Interviewer: How does a binder grip a patch where greasy side chains lie right beside charged and polar ones? That is the problem posed by this site on the large ribosomal subunit protein uL22c of Welwitschia mirabilis.

The target sequence is MKTSTNKPNEEVRAFAKNIRMSAHKVRRVMDQIRGRPYAQAYILLKFLPYKACYPIFQLLNSAAANAKNNMSFKKELFVSRAEVNEATSSKRFHFRAKGRSFCIRKQTCHITIVLKQLPEQ

The starting minibinder, of 77 residues, is DEEERFRKYFLNSLQTLRLILRRNHFRRHEEKKLKKLIKELKKAKDYEEARKVLKKAIKLADEFNKEKKKDDDDDDQ

Modelled complex:
């Protein structure tokens, strides 16, 4: 009995590079949305008072829009993966006092969200 | 299994709405609308009804946050 044709679009991935925010801060929010249905994650990101919510929310919406365009996602989506990777620190050189310079380290990160539809039973 | 999935979805949804109420200063009419959604969620008896309530919450969130500032970070750490 062969009932399914596998589609390469069973999941939708979205990725954002160089978020100017420490991975630690972003990871706390990602941990709260990982495994949640899209609707819950949407509401959490909109209302939680964390600055990290904004870039995560934009990425989530981008992934959801792509999923709707694939036409194979009619069921509720959920956040199957939410990952944060540290990126190379952005360094700025401030040339202040005579002959002295110091480096201000600006942490950056990359974020990944993967949406999947709930399995049909 | 279906009941367990609904129960988990229901509990997480309820927690989400309650957390939002606690962590934000809403205007009086906004707070009433959220509390009304929580009451509707408690009346949901299956997965579809709970999803309808969350869809209403999404629309409400879009309306509430149109006026919320997102610039002026207090990110001094």
């Amino acid at each position: 009995m062969k009932t399914s044709t596998n589609k390469p679009n069973e999941e939708v991935r979205a990725f954002a590079k160089n978020i100017r925010m420490s991975a630690h801060k972003v990871r706390r929010v990602m941990d709260q949305i990982r495994g949640r249905p899209y609707a819950q994650a949407y509401i959490l990101l909109k209302f939680l008072p964390y600055k990290a919510c904004y870039p995560i929310f934009q990425l989530l919406n981008s992934a959801a829009a792509n999923a709707k365009n694939n036409m194979s996602f009619k069921k509720e989506l959920f956040v199957s993966r939410a990952e944060v990777n540290e990126a190379t620190s952005s360094k700025r050189f401030h040339f202040r006092a005579k002959g002295r310079s110091f480096c201000i380290r600006k942490q950056t990160c990359h974020i990944t969200i993967v949406l999947k539809q709930l399995p049909e039973q | 299994d279906e009941e367990e999935r609904f129960r988990k979805y229901f509990l997480n949804s309820l927690q989400t709405l309650r957390l939002i109420l606690r962590r934000n200063h809403f205007r009086r009419h906004e707070e009433k609308k959220l509390k009304k959604l929580i009451k509707e969620l408690k009346k949901a008896k299956d997965y579809e009804e709970a999803r309808k309530v969350l869809k209403k919450a999404i629309k409400l969130a879009d309306e509430f946050n149109k006026e919320k500032k997102k610039d002026d970070d207090d990110d001094d750490q």

Designer: The structures and outcomes here are all computed predictions, with no assay behind them. The binder lays its first and third helices against a target helix bearing the nonpolar I43, L44 and F47, with the target's R36, Q40, K46 and E76 nearby. Each variant is compared with the best design so far, the reference.

Interviewer: Take L17M/A61G/D62E. Binder L17 grazes target I43, A61 rests on target K46 and F47, and D62 hydrogen-bonds to target Y42 and pairs with K46. Would you expect this to help engagement?

Designer: No, it should hinder it, and no reliable pose emerges. Glycine may loosen the helix and remove packing, but the three changes cannot be separated.

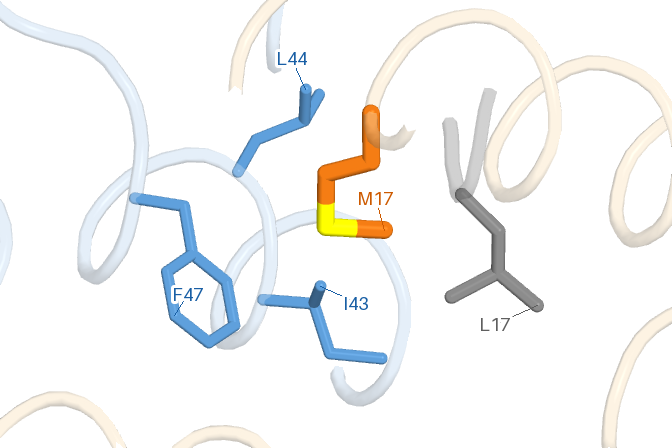
L17M overlaid on the reference pose near target I43, L44 and F47, with the old side chain gray, the new one orange and target residues blue. Throughout, dashed lines are the polar contacts of just the one model drawn; the text counts only contacts that most of the models share.

Interviewer: With A61V alone, at that contact with target K46 and F47, is binding gained or reduced?

Designer: Reduced, by prediction, with no convincing placement. Branched valine may be too wide here, and it suits helices less than alanine does.

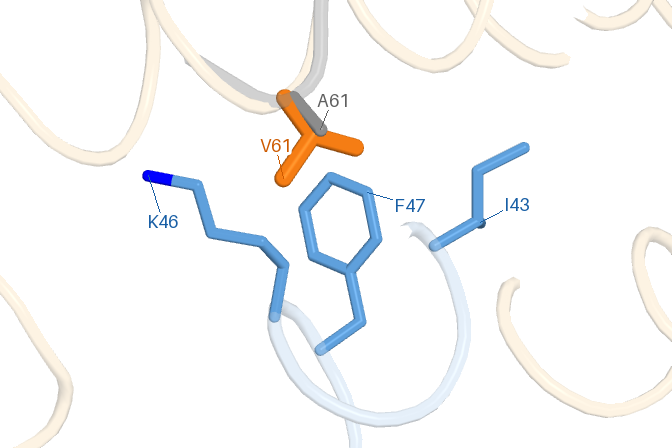
A61V overlaid on the reference pose beside target I43, K46 and F47.

Interviewer: Binder I20 sits against target I43 and F47, while binder Y47 brushes target E76 and L118. How would you describe the impact of I20W/Y47R?

Designer: Negative, most likely. The predicted pose becomes uncertain. Tryptophan could overcrowd the nonpolar patch, though the arginine may also contribute.

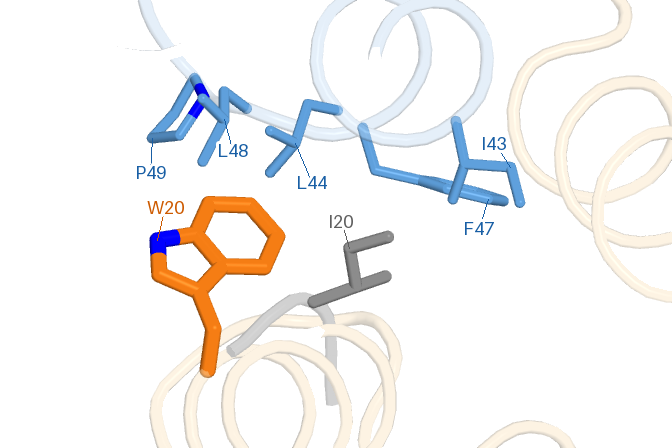
I20W overlaid on the reference pose near target I43, L44 and F47.

Interviewer: Binder S13 hydrogen-bonds to target Q40, D62 holds target Y42 and K46, and N65 leans on K46. Does S13Q/D62N/N65Y hurt binding?

Designer: Yes, it is predicted to, and the binder finds no dependable position. Two side chains grow and a charge disappears, and any of these could be responsible.

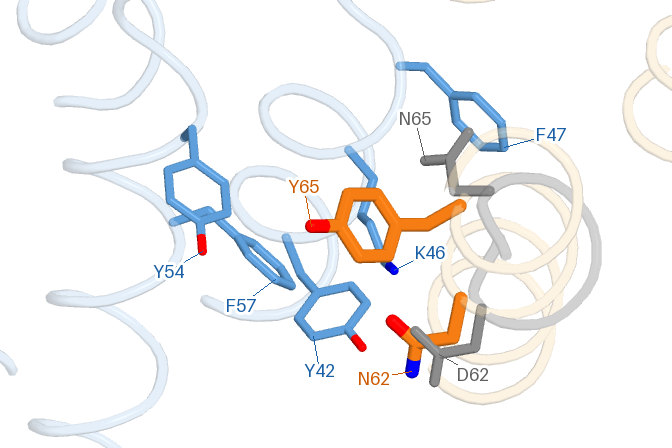
D62N and N65Y overlaid on the reference pose near target Y42, K46 and F47.

Interviewer: Binder N12 only skims target R36 and Q40. Estimate whether N12S improves, impairs or maintains binding.

Designer: It likely improves it, and this becomes the reference. Serine forms a hydrogen bond to target Q40, so its short hydroxyl side chain seems better placed than the longer amide.

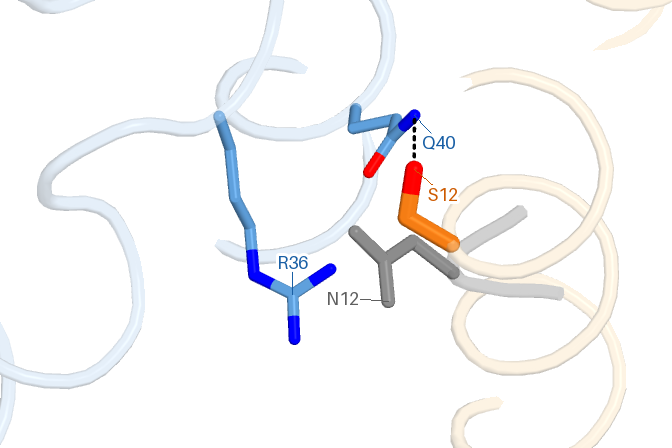
N12S beside target R36 and Q40.

Interviewer: Binder A61 now lies against target F47. True or false: A61L makes a weaker binder.

Designer: True, in the prediction. Leucine reaches both I43 and F47 on the target, but binder F64 loses F47 and binder T16 loses target Q40. The extra bulk seems to displace other contacts.

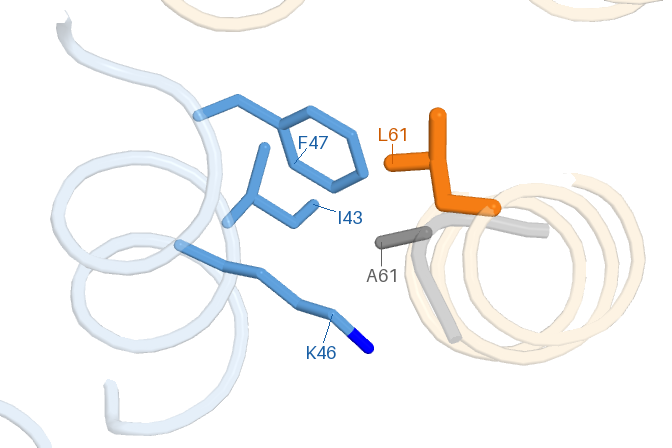
A61L beside target I43, K46 and F47.

Interviewer: Binder E2 has no lasting contact, S13 bonds to target Q40, and I58 covers target A39, Y42 and I43. Would you expect E2P/S13T/I58K to help?

Designer: Yes, it should, and all three are carried forward. P2 stays clear, T13 keeps the bond, and K58 lies along target Y38, A39 and Y42. Binder Q15, L19 and L54 gain contacts with target R36, L48 and Q40 respectively, while T16 stops packing against Q40. Lysine's carbon chain may suit the tyrosines while its charge stays in water, but no single change can take the credit.

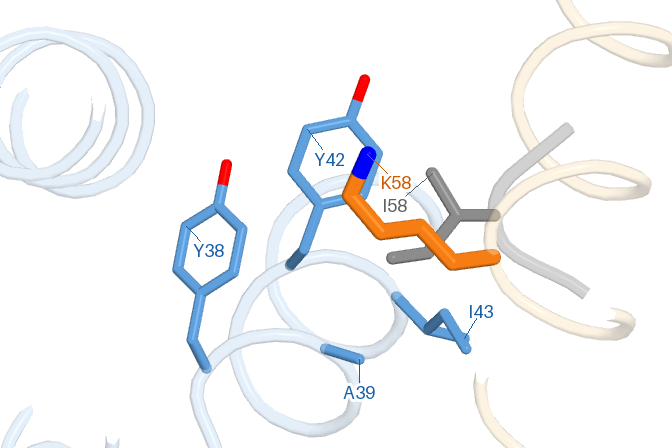
I58K beside target Y38, A39, Y42 and I43.

Interviewer: Binder F26 touches target F47, and L54 nestles against target P37, A39 and Q40. Is binding gained or reduced with F26A/L54P?

Designer: Greatly reduced, by prediction, with no trustworthy pose. Alanine removes an aromatic contact and proline probably disrupts the third helix. Either could be enough.

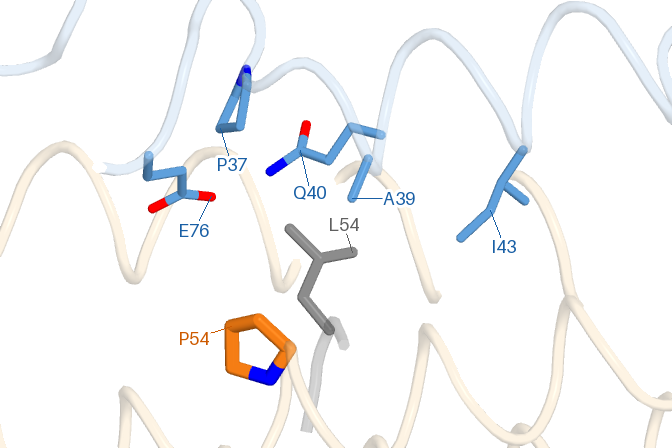
L54P overlaid on the reference pose near target P37, A39 and Q40.

Interviewer: Binder R23 meets target P49 and hydrogen-bonds to Y50, and K58 spans target Y38, A39 and Y42. What is the impact of R23F/K58I?

Designer: Strongly negative, most likely. F23 rests on target L48 and P49 without the hydrogen bond, I58 trades target Y38 for I43, and binder L19 loses L48. Greasier side chains apparently fail to replace what is lost, though the blame cannot be divided.

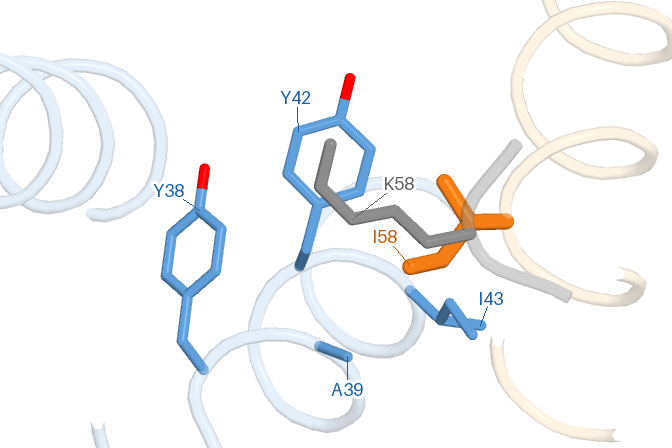
K58I beside target Y38, A39, Y42 and I43.

Interviewer: Binder R5 bonds to the backbone of target P119, R51 forms a salt bridge with target E76, and A57 grazes target I43. Does R5K/R51H/A57G hurt?

Designer: Yes, badly, in the prediction, and the pose is no longer credible. Lysine has less reach than arginine, histidine is mostly uncharged, and glycine destabilizes helices. All may contribute.

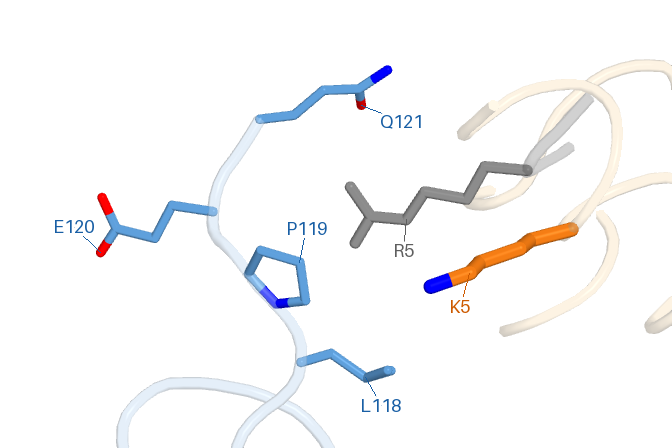
R5K near target L118, P119, E120 and Q121.

Interviewer: Binder A61 touches target F47, and its backbone bonds to target K46. What is your estimate for A61F?

Designer: It likely impairs binding severely, leaving no reliable pose. Together with valine and leucine, this suggests little room beyond a methyl group.

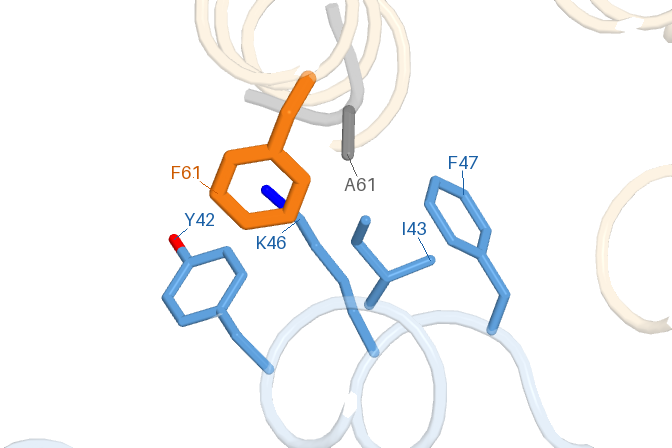
A61F overlaid on the reference pose beside target Y42, I43, K46 and F47.

Interviewer: Binder Y9 contacts target P37 and bonds to E76, R23 meets target P49 and Y50, and K68 brushes target F47. True or false: Y9R/R23Y/K68H weakens binding.

Designer: True, it is predicted to be far weaker, with no settled placement. Two hydrogen-bonding residues are replaced at once, a plausible cause that this variant cannot isolate.

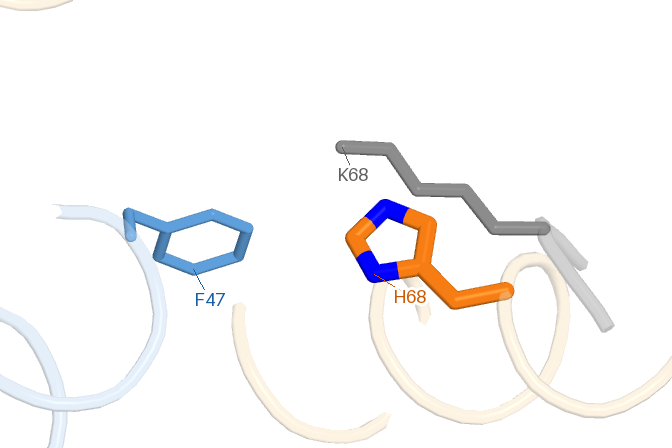
K68H overlaid on the reference pose near target F47.

Interviewer: Would you expect F26L, at the binder's loop contact with target F47, to help?

Designer: No, it should hinder engagement considerably. Leucine still touches F47, but binder Q15 loses its bond to target R36 and T16 loses target I43. The aromatic ring may set the position of the neighbouring helix in a way leucine cannot.

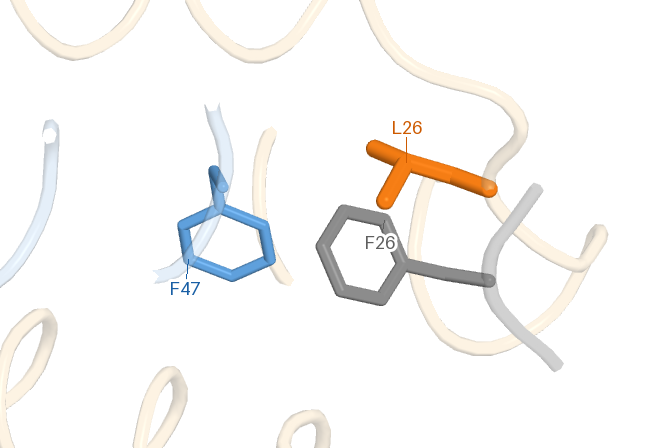
F26L beside target F47.

Interviewer: Binder D1 has no steady partner, while D62 packs and hydrogen-bonds with target Y42 and pairs with K46. Is binding gained or reduced with D1S/D62E?

Designer: Gained, by prediction, so both changes enter the reference. S1 remains free, and E62 keeps only the packing against Y42. The contacts don't explain the gain. D62E also appeared with L17M and A61G, so those two now look the likelier cause of that setback.

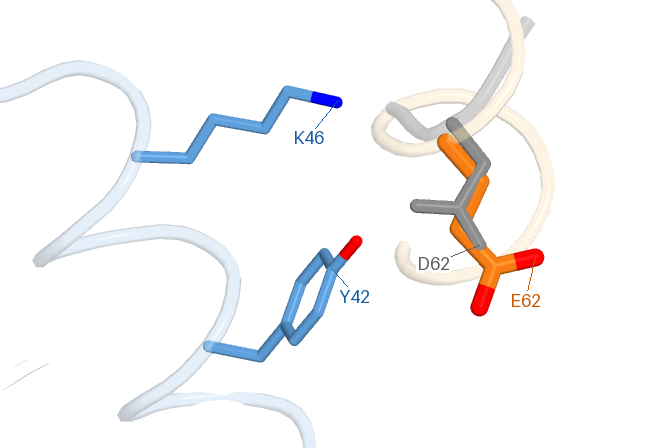
D62E beside target Y42 and K46.

Interviewer: Binder R23 bonds to target Y50, E48 has no regular contact, and N65 leans on target K46. How would you describe R23A/E48K/N65K?

Designer: Negative, most likely. A23 hardly reaches the target, and K65 puts a positive charge near target K46. Binder I20, Y47 and A57 gain contacts, but R5, Y9 and N24 each lose one. The missing bond and charge repulsion are both candidates.

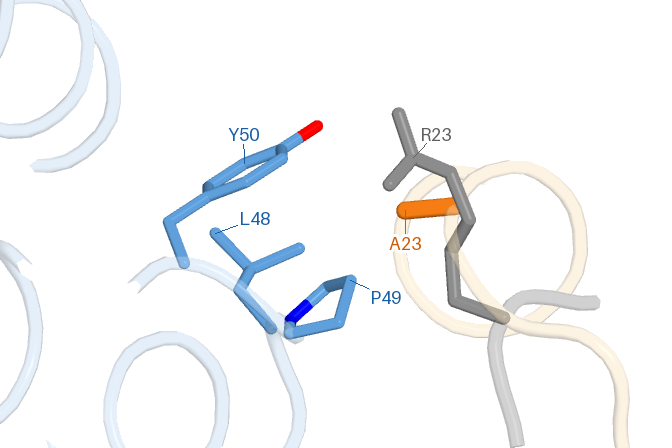
R23A near target L48, P49 and Y50.

Interviewer: Does R23A by itself, at that link to target Y50, hurt binding?

Designer: Yes, the predicted loss is large. Alanine only skims target L48, P49 and Y50. Binder L54 picks up target I43, but R5 loses target P119 and Y9 loses target E76, so arginine may steady the whole first helix. The previous variant's milder loss also cautions against blaming its lysines.

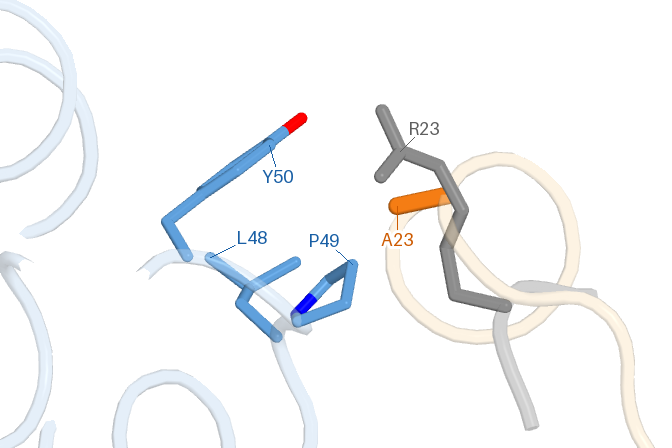
R23A near target L48, P49 and Y50.

Interviewer: Binder R5 engages target P119 and Q121, and Y9 engages target P37 and E76. Would R5L/Y9R improve, impair or maintain binding?

Designer: It likely impairs it. The binder adopts a different pose, in which neither new residue holds a steady contact. The original pair probably helps locate this end of the helix.

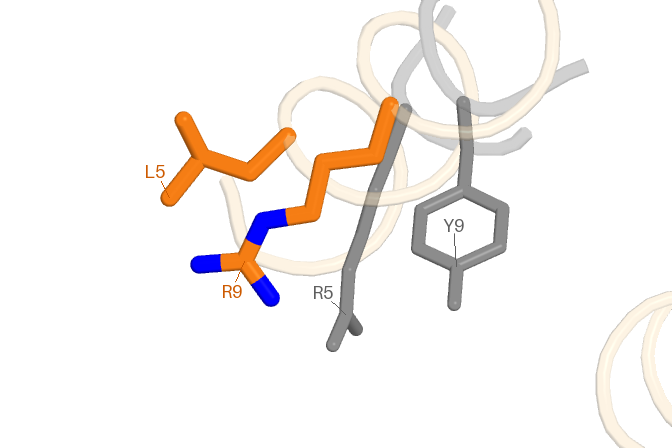
R5L and Y9R, with no target residue near enough to be drawn.

Interviewer: Neither binder L37, in the second helix, nor K66, in the third, touches the target consistently. True or false: L37K/K66P weakens binding.

Designer: True, and markedly so in the prediction. Both remain off the interface, yet the pose shifts. Binder Y9 stops packing against target E76, R23 loses target Y50, and K58 loses target Y38. A helical proline or the lost leucine may distort the fold supporting those contacts.

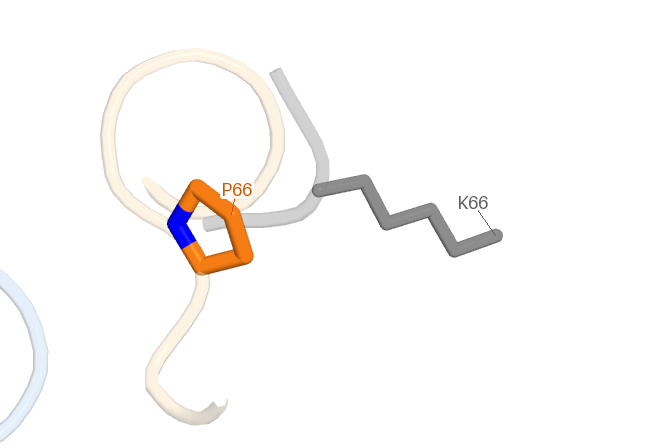
K66P, with no target residue near enough to be drawn.

Interviewer: Binder L11 has no steady contact, L19 touches target L48, and A61 meets target K46 and F47. Would you expect L11E/L19I/A61L to help?

Designer: No, it should hinder engagement greatly. E11 stays clear, I19 adds target L44, and L61 keeps F47 but loses the backbone bond. Binder Y9 loses target E76 and T16 loses target I43. A61L is unfavorable alone, so crowding probably contributes.

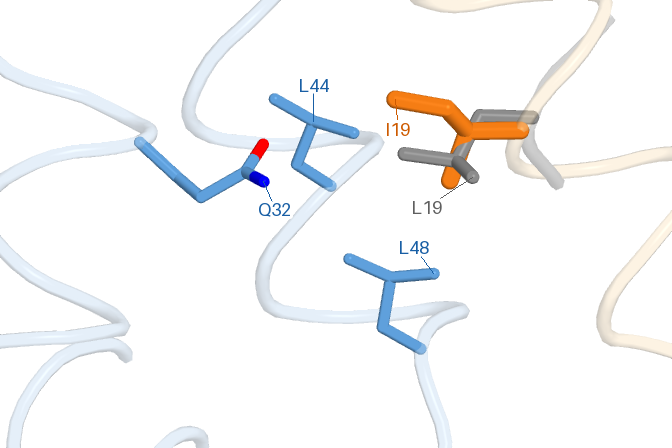
L19I near target Q32, L44 and L48.

Interviewer: Which design comes out best overall?

Designer: The one carrying D1S/E2P/N12S/S13T/I58K/D62E, which is predicted to bind far better than the start, with a confidently modelled interface.

Its sequence is SPEERFRKYFLSTLQTLRLILRRNHFRRHEEKKLKKLIKELKKAKDYEEARKVLKKAKKLAEEFNKEKKKDDDDDDQ

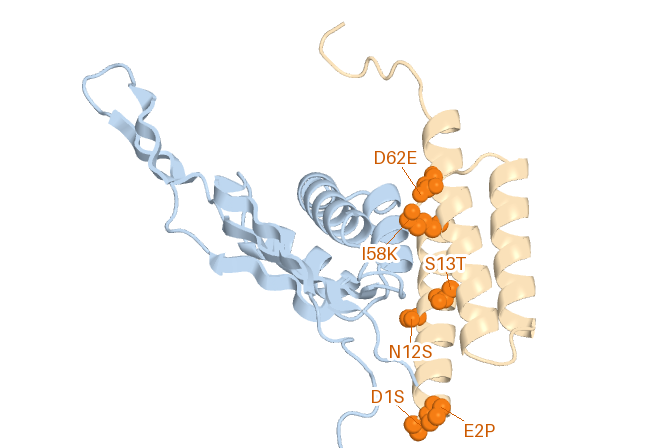
The final complex, with the target pale blue, the binder pale orange and side chains that differ from the start as orange spheres.

Interviewer: What does this target want from a binder?

Designer: The predictions favor a snug nonpolar center. Binder T16, L19, I20, F26 and F64 cover the target's I43, L44, F47 and L48, with an aromatic ring preferred at 26 and a small alanine at 61. Binder L54, K58 and E62 line the stretch from target P37 to Y42.

Around that center they favor well-placed polar groups: short hydroxyls at binder 12 and 13 for target Q40, arginine at 23 for target Y50, and arginine at 5 for the backbone of target P119. Binder Y9, Y47 and R51 converge on target E76. The clearest things to avoid are extra bulk at 61, a smaller side chain at 23 or 26, and probably proline within the third helix, even away from the interface.